Mutating a nanobody against an XRE family transcriptional regulator

The target was an XRE family transcriptional regulator from Limnoglobus roseus, possibly a single domain of it.

Target sequence: MPFSGQKMRELREEAGVDREQLANEVGSTKQYISHLENGVKKNPAFDLVERLAKALGTECTAFAADGVAEQEEPPTPKKKPRK

Starting nanobody, numbered sequentially along the chain: QVQLQESGGGLVMTGGSLRLSCAVSGRSGSYLNVAWFRQAPGKEREFVSGMRSDDGITYSADSVKDRFTISRDKTKNTVYLQMNSLKPEDTAVYYCAARVPLSSLTTWPESQFRYWGQGTQVTVSS

This is the structural model for those sequences.
Amino acid sequence: MPFSGQKMRELREEAGVDREQLANEVGSTKQYISHLENGVKKNPAFDLVERLAKALGTECTAFAADGVAEQEEPPTPKKKPRK
Amino acid sequence: QVQLQESGGGLVMTGGSLRLSCAVSGRSGSYLNVAWFRQAPGKEREFVSGMRSDDGITYSADSVKDRFTISRDKTKNTVYLQMNSLKPEDTAVYYCAARVPLSSLTTWPESQFRYWGQGTQVTVSS
């Protein structure tokens, strides 16, 4: 699943959560969260993506990059990448 | 773009019961901590009852904990407040609110809730 740091940033800001709060919640650093949001880091581990989704009250598919459509198969809580 | 909509308020006699509903849209409310707050005329808004997203553990203010029960129907994406043994002091506008389930958020101050409904009036007459 291609990860969109922009979608993560949008969800985090909508929720009123700063980067430090999110980093502490998921066991990361403020710098790494910033790098994900700005596109400097592009391939977070799947378990980190799961923790990010839980922390922001959503499903992992909310972080799917634009231009990657969900497959027609039934939705799952852990979406697989699509080309 | 979480949206919350309360319903079920109204006029009820002392000793009566009402059930409030909070419809959650935009995403599953089961991923969010959901709480009820209320504001009586001339008073500050206060916490009533809340439910944690993943384990369903509930918390209630001392003034209501033996009379009010928060619950959730995941299939309808709806949170309820069952209010029994109502008193005139329970007269207030009741608000449904939600927040993301950060572990650092261990108490229920209204300032920690990003998403709010418009409120529903409950009036308890003598």

Every structure and outcome here was predicted by computer, and no binding was measured.

The first mutant, Asp54Tyr in the nanobody's CDR2, sharply decreased predicted affinity. The aspartate had only grazed the target's Lys54, and the mutant could not be placed reliably. So marginal a contact did not explain the loss, and the starting design remained the incumbent.

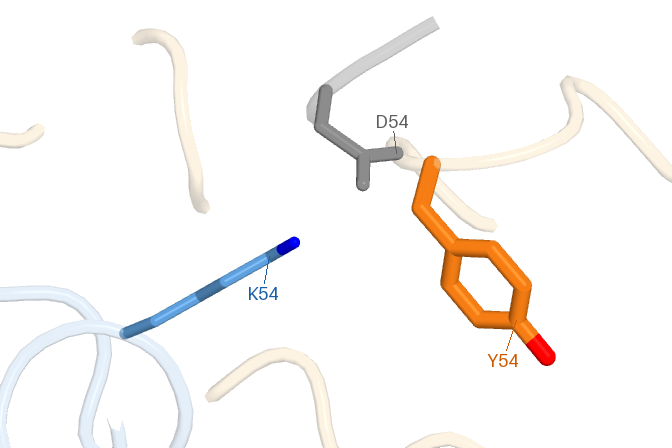
Asp54Tyr beside the target's Lys54, with the old side chain in gray, the new one in orange and target residues in blue. These views use one predicted model apiece and draw its polar contacts as dashes; the discussion ignores those that don't recur across predictions.

Pro101Arg/Arg114Lys, both in CDR3, was predicted to diminish binding greatly. Pro101 had lain lightly against the target's Glu25, Lys54, Ala55 and Gly57, while Arg114 had hydrogen-bonded to the backbone of target Glu14 and rested on Ala15. No dependable complex emerged. Losing proline's rigidity or arginine's broad hydrogen-bonding group could each have been responsible.

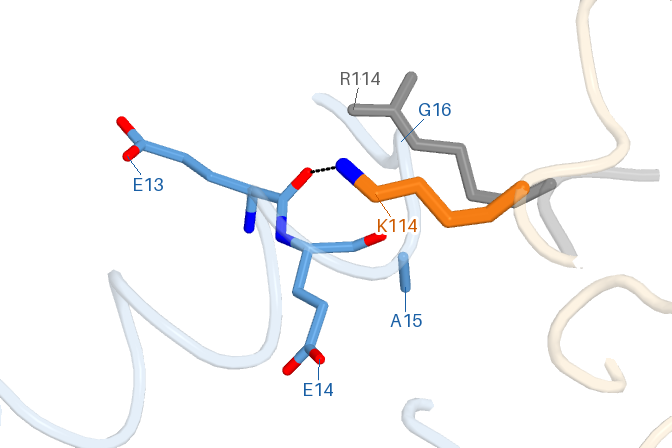
Arg114Lys near target residues Glu13, Glu14, Ala15 and Gly16.

For Val100Leu/Pro101Asp/Arg114Tyr, the predicted effect was strongly negative, and the binding mode became uncertain. Val100 had fitted against the target's Ala15 and Leu56, where leucine might have been too long. The mutant also put an acid near target Glu25 and removed the charge at 114, so no single cause could be singled out.

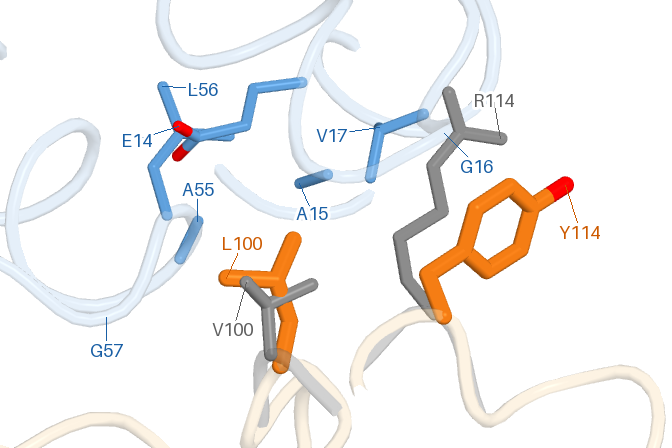
Arg114Tyr and Val100Leu, laid onto the earlier design's pose, with target residues Glu14 to Val17 and Ala55 to Gly57.

Tyr31His/Pro109Gly increased predicted affinity and became the incumbent. In CDR1, Tyr31 had covered the target's Gly57–Thr58–Glu59 loop and hydrogen-bonded to Glu59. Histidine still lay against Gly57 and Glu59 but lacked that bond, and position 109 in CDR3 made no lasting contact before or after. The contacts therefore did not account for the gain; glycine may have relaxed CDR3, but it was never tested alone.

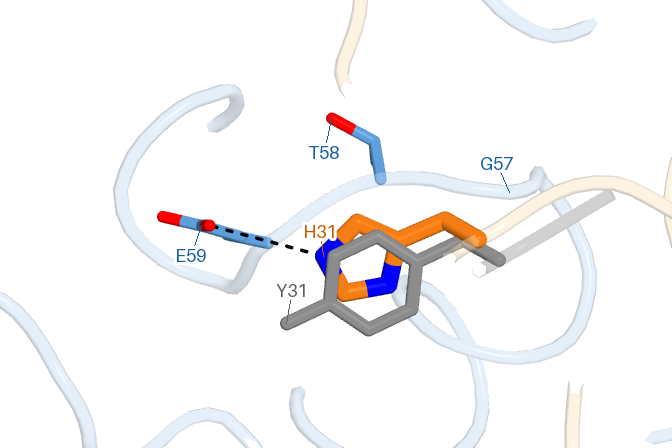
Tyr31His by the target's Gly57, Thr58 and Glu59.

With Pro101Tyr, predicted affinity fell steeply and no credible pose remained. This mutation isolated the proline, whose contacts with the target's Glu25 and the end of the helix bearing Lys54 and Ala55 had been faint. Its value probably lay in fixing the CDR3 backbone between the contact residues Val100 and Leu102, although a tyrosine may also have lacked room.

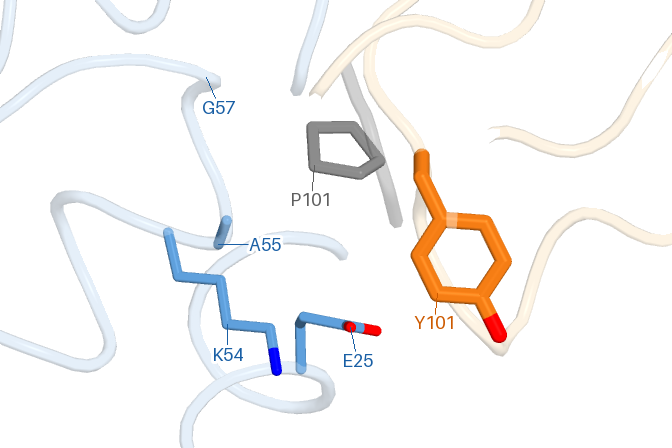
Pro101Tyr among target residues Glu25, Lys54, Ala55 and Gly57.

Leu102Tyr/Arg114Lys was also predicted to diminish binding severely. Leu102 had nestled against the target's Val17, Glu25 and Ala55, and in this incumbent Arg114 bonded to the backbones of target Glu13 and Glu14. The mutant had no well-defined position. A large ring may have crowded the leucine's site, but the accompanying lysine confounded that reading.

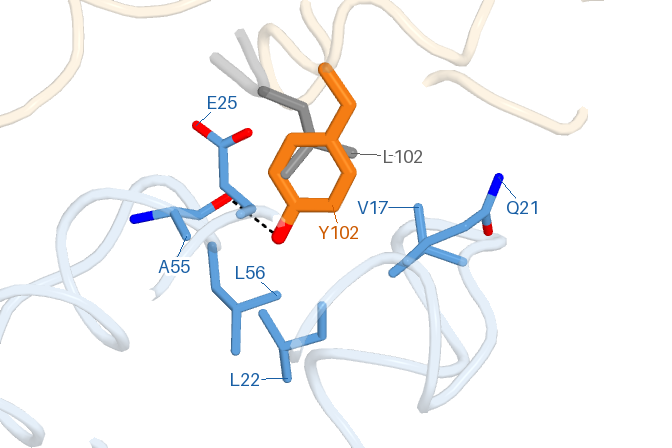
Leu102Tyr with the target's Val17, Gln21, Leu22, Glu25, Ala55 and Leu56.

Arg27Lys/Leu102Pro/Tyr115Phe brought a large decrease in predicted affinity. Arg27 in CDR1 had formed a salt bridge with the target's Glu14 and a hydrogen bond to the backbone of its Leu56, and Tyr115 in CDR3 had also bonded to Glu14. Lysine offers fewer hydrogen bonds, phenylalanine has no hydroxyl, and proline lacks leucine's reach. Any of these could explain why no trustworthy complex was found.

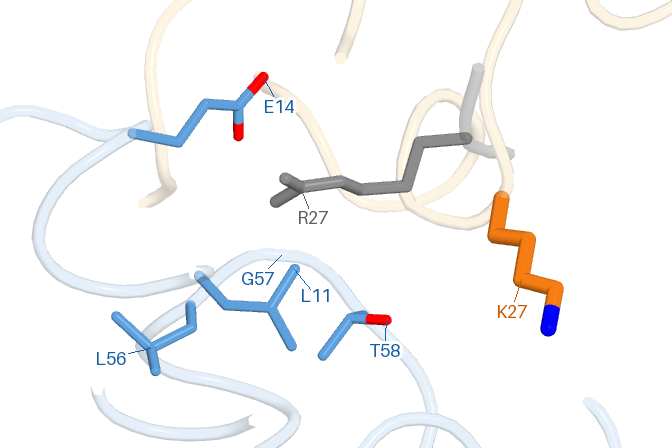
Arg27Lys, laid onto the earlier design's pose, near target residues Leu11, Glu14, Leu56, Gly57 and Thr58.

The predicted effect of Leu32Arg/Leu102Ile/Arg114Lys was likewise very negative, with the pose unresolved. Leu32 in CDR1 had merely brushed the target's Gly57. Isoleucine would keep position 102 hydrophobic, though its branch next to the backbone might fit differently against target Val17 and Ala55. Since both arginine changes came with it, isoleucine itself could not be judged.

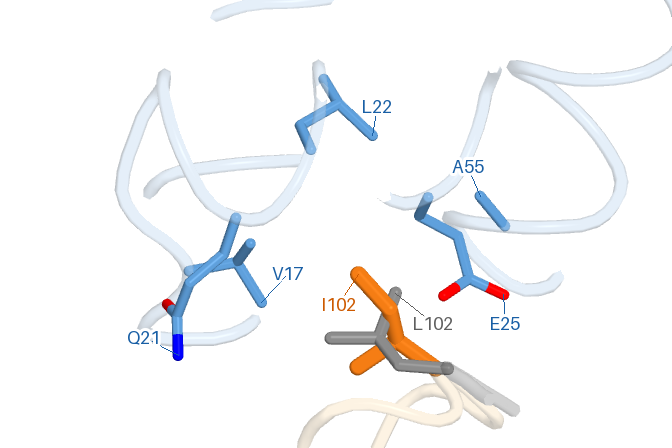
Leu102Ile facing the target's Val17, Gln21, Leu22, Glu25 and Ala55.

Val100Thr/Pro101Val was predicted to diminish binding drastically, again leaving no convincing placement. Threonine is close to valine in shape but would bring a hydroxyl to the nonpolar surface of the target's Ala15 and Leu56. Valine at 101 is much smaller than the tyrosine tried there, so the result was consistent with a need for proline's backbone constraint, without proving it.

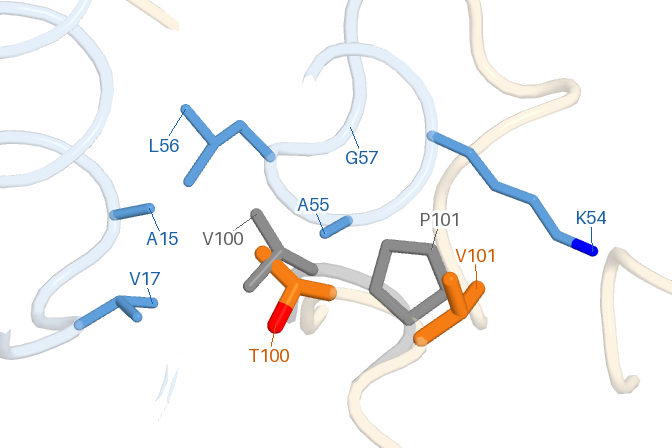
Val100Thr and Pro101Val with target residues Ala15, Val17 and Lys54 to Gly57.

Predicted affinity decreased with Arg27Tyr/Tyr115Phe. Tyr27 lay against the target's Leu11 and Glu14 and kept the hydrogen bond to its Leu56 backbone, but the salt bridge was gone. Phe115 only skimmed target Glu14 and Ala15, while the nanobody's Pro101 settled onto target Gly57. Both mutations stripped a polar partner from Glu14, which the added packing apparently could not make up for.

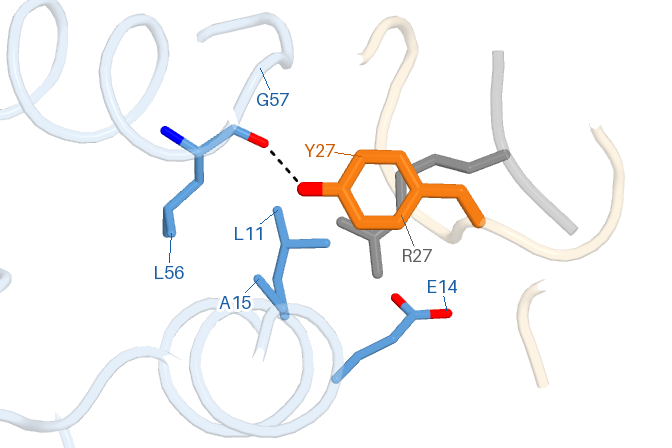
Arg27Tyr, with the old binder laid onto the new pose, beside the target's Leu11, Glu14, Ala15, Leu56 and Gly57.

Arg27Ser on its own had a strongly negative predicted effect. Serine retained just a glancing contact with the target's Thr58, losing the Glu14 salt bridge and the Leu56 backbone bond. This isolated the arginine's importance, most likely because its length and charged tip let it tie together the ends of two target helices.

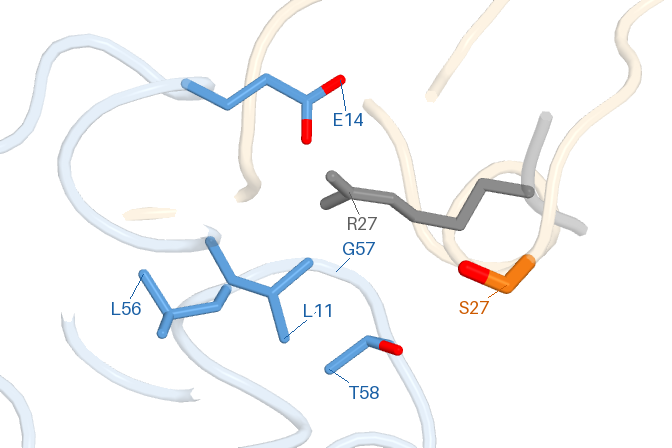
Arg27Ser near target residues Leu11, Glu14, Leu56, Gly57 and Thr58.

Arg52Asn left predicted affinity essentially unchanged. Neither side chain at this CDR2 position engaged the target consistently, which suggested that positive charge away from the interface counted for little. The mutation was not kept.

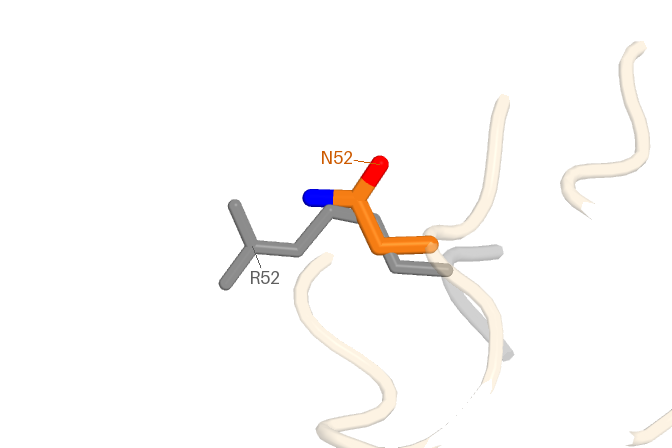
Arg52Asn, with no target residue close enough to be drawn.

Arg27Thr/Leu32Val/Ser103Pro was predicted to diminish binding. Thr27 and Val32 fell out of contact, and the nanobody's His31, Arg114 and Tyr115 each lost an interaction. Ser103 had hydrogen-bonded to the target's Glu25 through both side chain and backbone; proline could do neither and instead packed against Glu25, Lys54 and Ala55. In partial exchange, the nanobody's Ser104 bonded to Glu25, its Leu102 made a backbone-to-backbone bond with Ala55, and its Pro101 leaned on Gly57. These new CDR3 contacts may be why the loss was smaller than with Arg27Ser.

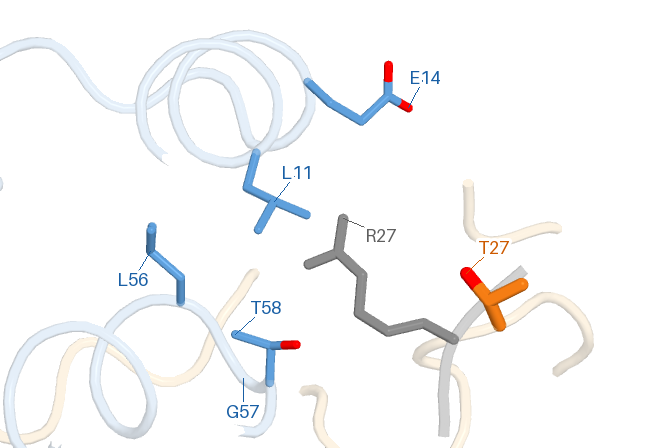
Arg27Thr with the target's Leu11, Glu14, Leu56, Gly57 and Thr58.

Leu105Tyr was predicted to boost binding and joined His31 and Gly109 in the new incumbent. The leucine in CDR3 had made no stable contact, whereas tyrosine just reached the target's Gly16, Val17 and Gln21. Arg114 lost its bond to the target's Glu13 backbone. The longer aromatic side chain may have covered the rim of the interface, though such light contact was only a partial explanation.

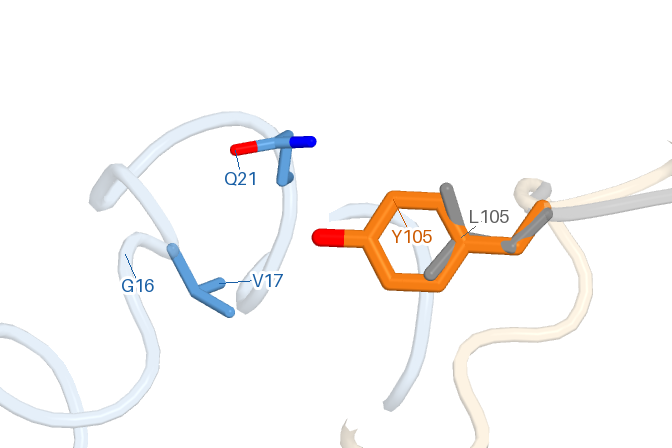
Leu105Tyr next to target residues Gly16, Val17 and Gln21.

His31Tyr/Ser53Ala/Asp54Tyr had a positive predicted effect, and all three mutations were carried forward. The restored Tyr31 regained its hydrogen bond to the target's Glu59, and Tyr54 packed against the target's Lys54, as aromatic rings often do along a lysine chain. Position 53 stayed clear of the target. Credit could not be divided among them. Asp54Tyr alone had been very unfavorable in the starting design, so its effect seemed to depend on the background, which now included Ala53, Tyr105 and Gly109.

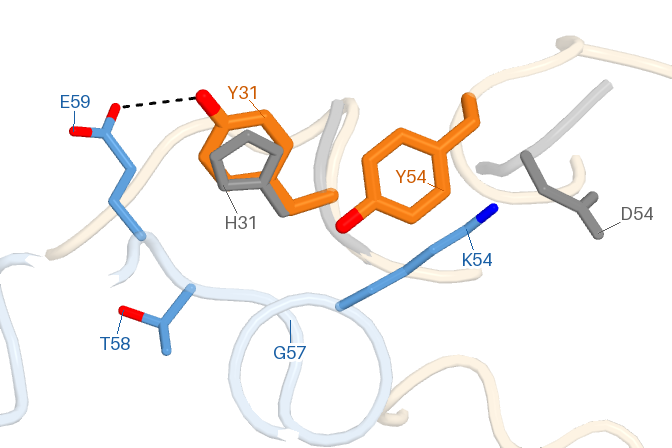
His31Tyr and Asp54Tyr with the target's Lys54, Gly57, Thr58 and Glu59.

Leu102Lys caused a steep drop in predicted affinity. Leucine had sat among the target's Val17, Gln21, Glu25 and Ala55, and with lysine the complex could no longer be modelled with confidence. Although Glu25 offered a nearby opposite charge, the site appeared to need leucine's nonpolar bulk and shape, in keeping with the earlier mutants at this position.

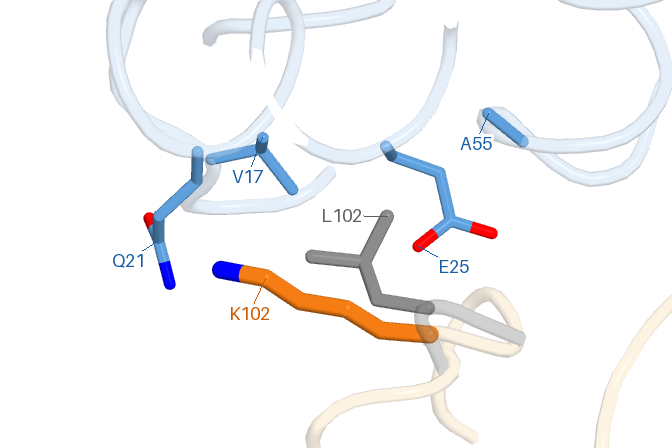
Leu102Lys, laid onto the earlier design's pose, with target residues Val17, Gln21, Glu25 and Ala55.

Arg27Asn/Tyr54Leu was predicted to diminish binding markedly. Leu54 still packed on the target's Lys54, but Asn27 no longer held the target's Glu14 or the backbone of its Leu56 and Gly57. The nanobody's Tyr115 also lost its bond to Glu14 and its Leu102 lost Gln21, although Pro101 moved against Gly57. Given Arg27Ser, the missing arginine was the likelier cause.

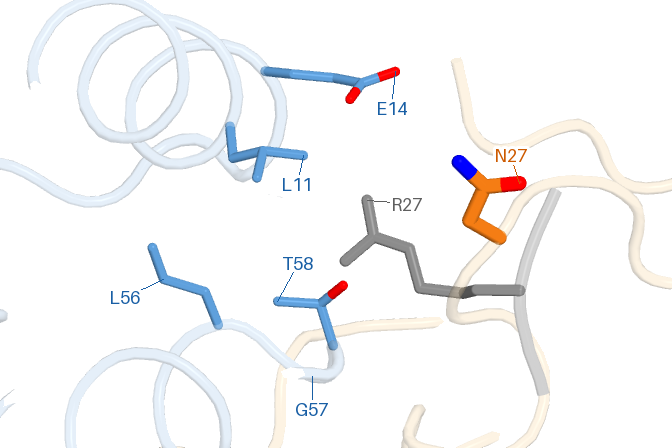
Arg27Asn near the target's Leu11, Glu14, Leu56, Gly57 and Thr58.

The best design overall was thus the starting nanobody with Ser53Ala/Asp54Tyr/Leu105Tyr/Pro109Gly, position 31 having returned to tyrosine. Its predicted affinity was far higher than at the start, and its interface was modelled with confidence.

Final sequence: QVQLQESGGGLVMTGGSLRLSCAVSGRSGSYLNVAWFRQAPGKEREFVSGMRAYDGITYSADSVKDRFTISRDKTKNTVYLQMNSLKPEDTAVYYCAARVPLSSYTTWGESQFRYWGQGTQVTVSS

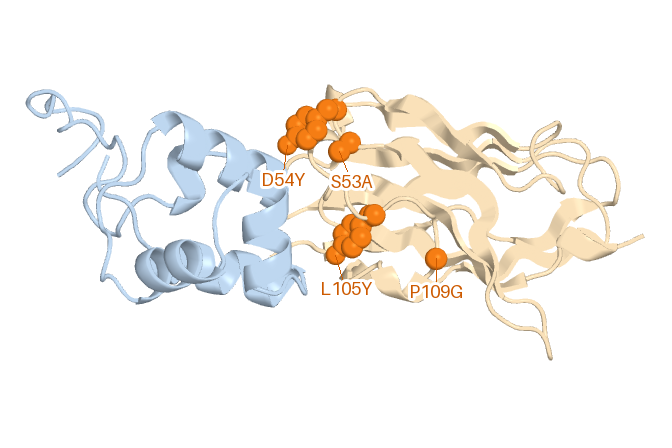
The whole final complex, with the target in pale blue, the nanobody in pale orange and side chains that differ from the start as orange spheres.

Against this target, the predictions favored a nonpolar center flanked by partners for the acidic residues. The target's Glu14 was best met by a salt bridge from Arg27, which also reached the Leu56 and Gly57 backbone, along with a hydroxyl from Tyr115 and a backbone hydrogen bond from Arg114. In the center, the nanobody's Val100 suited target Ala15 and Leu56, Pro101 probably held the loop in shape, and Leu102 covered target Val17 and Ala55. Ser103 supplied hydrogen bonds to target Glu25, and Tyr31 to target Glu59, although histidine was tolerated at 31. The evidence was firmest for Arg27, Pro101 and Leu102, since the other core positions were only mutated in combination.

The predicted gains came around the edges, from tyrosine at 105 and from combinations containing Gly109 or Tyr54, the latter only in a suitable background. The predictions argued against short polar side chains at 27, replacing the proline at 101, and putting a charge at 102. They also counseled caution with seemingly conservative swaps, since every mutant with arginine-to-lysine or tyrosine-to-phenylalanine changes around the target's Glu14 had lower predicted affinity.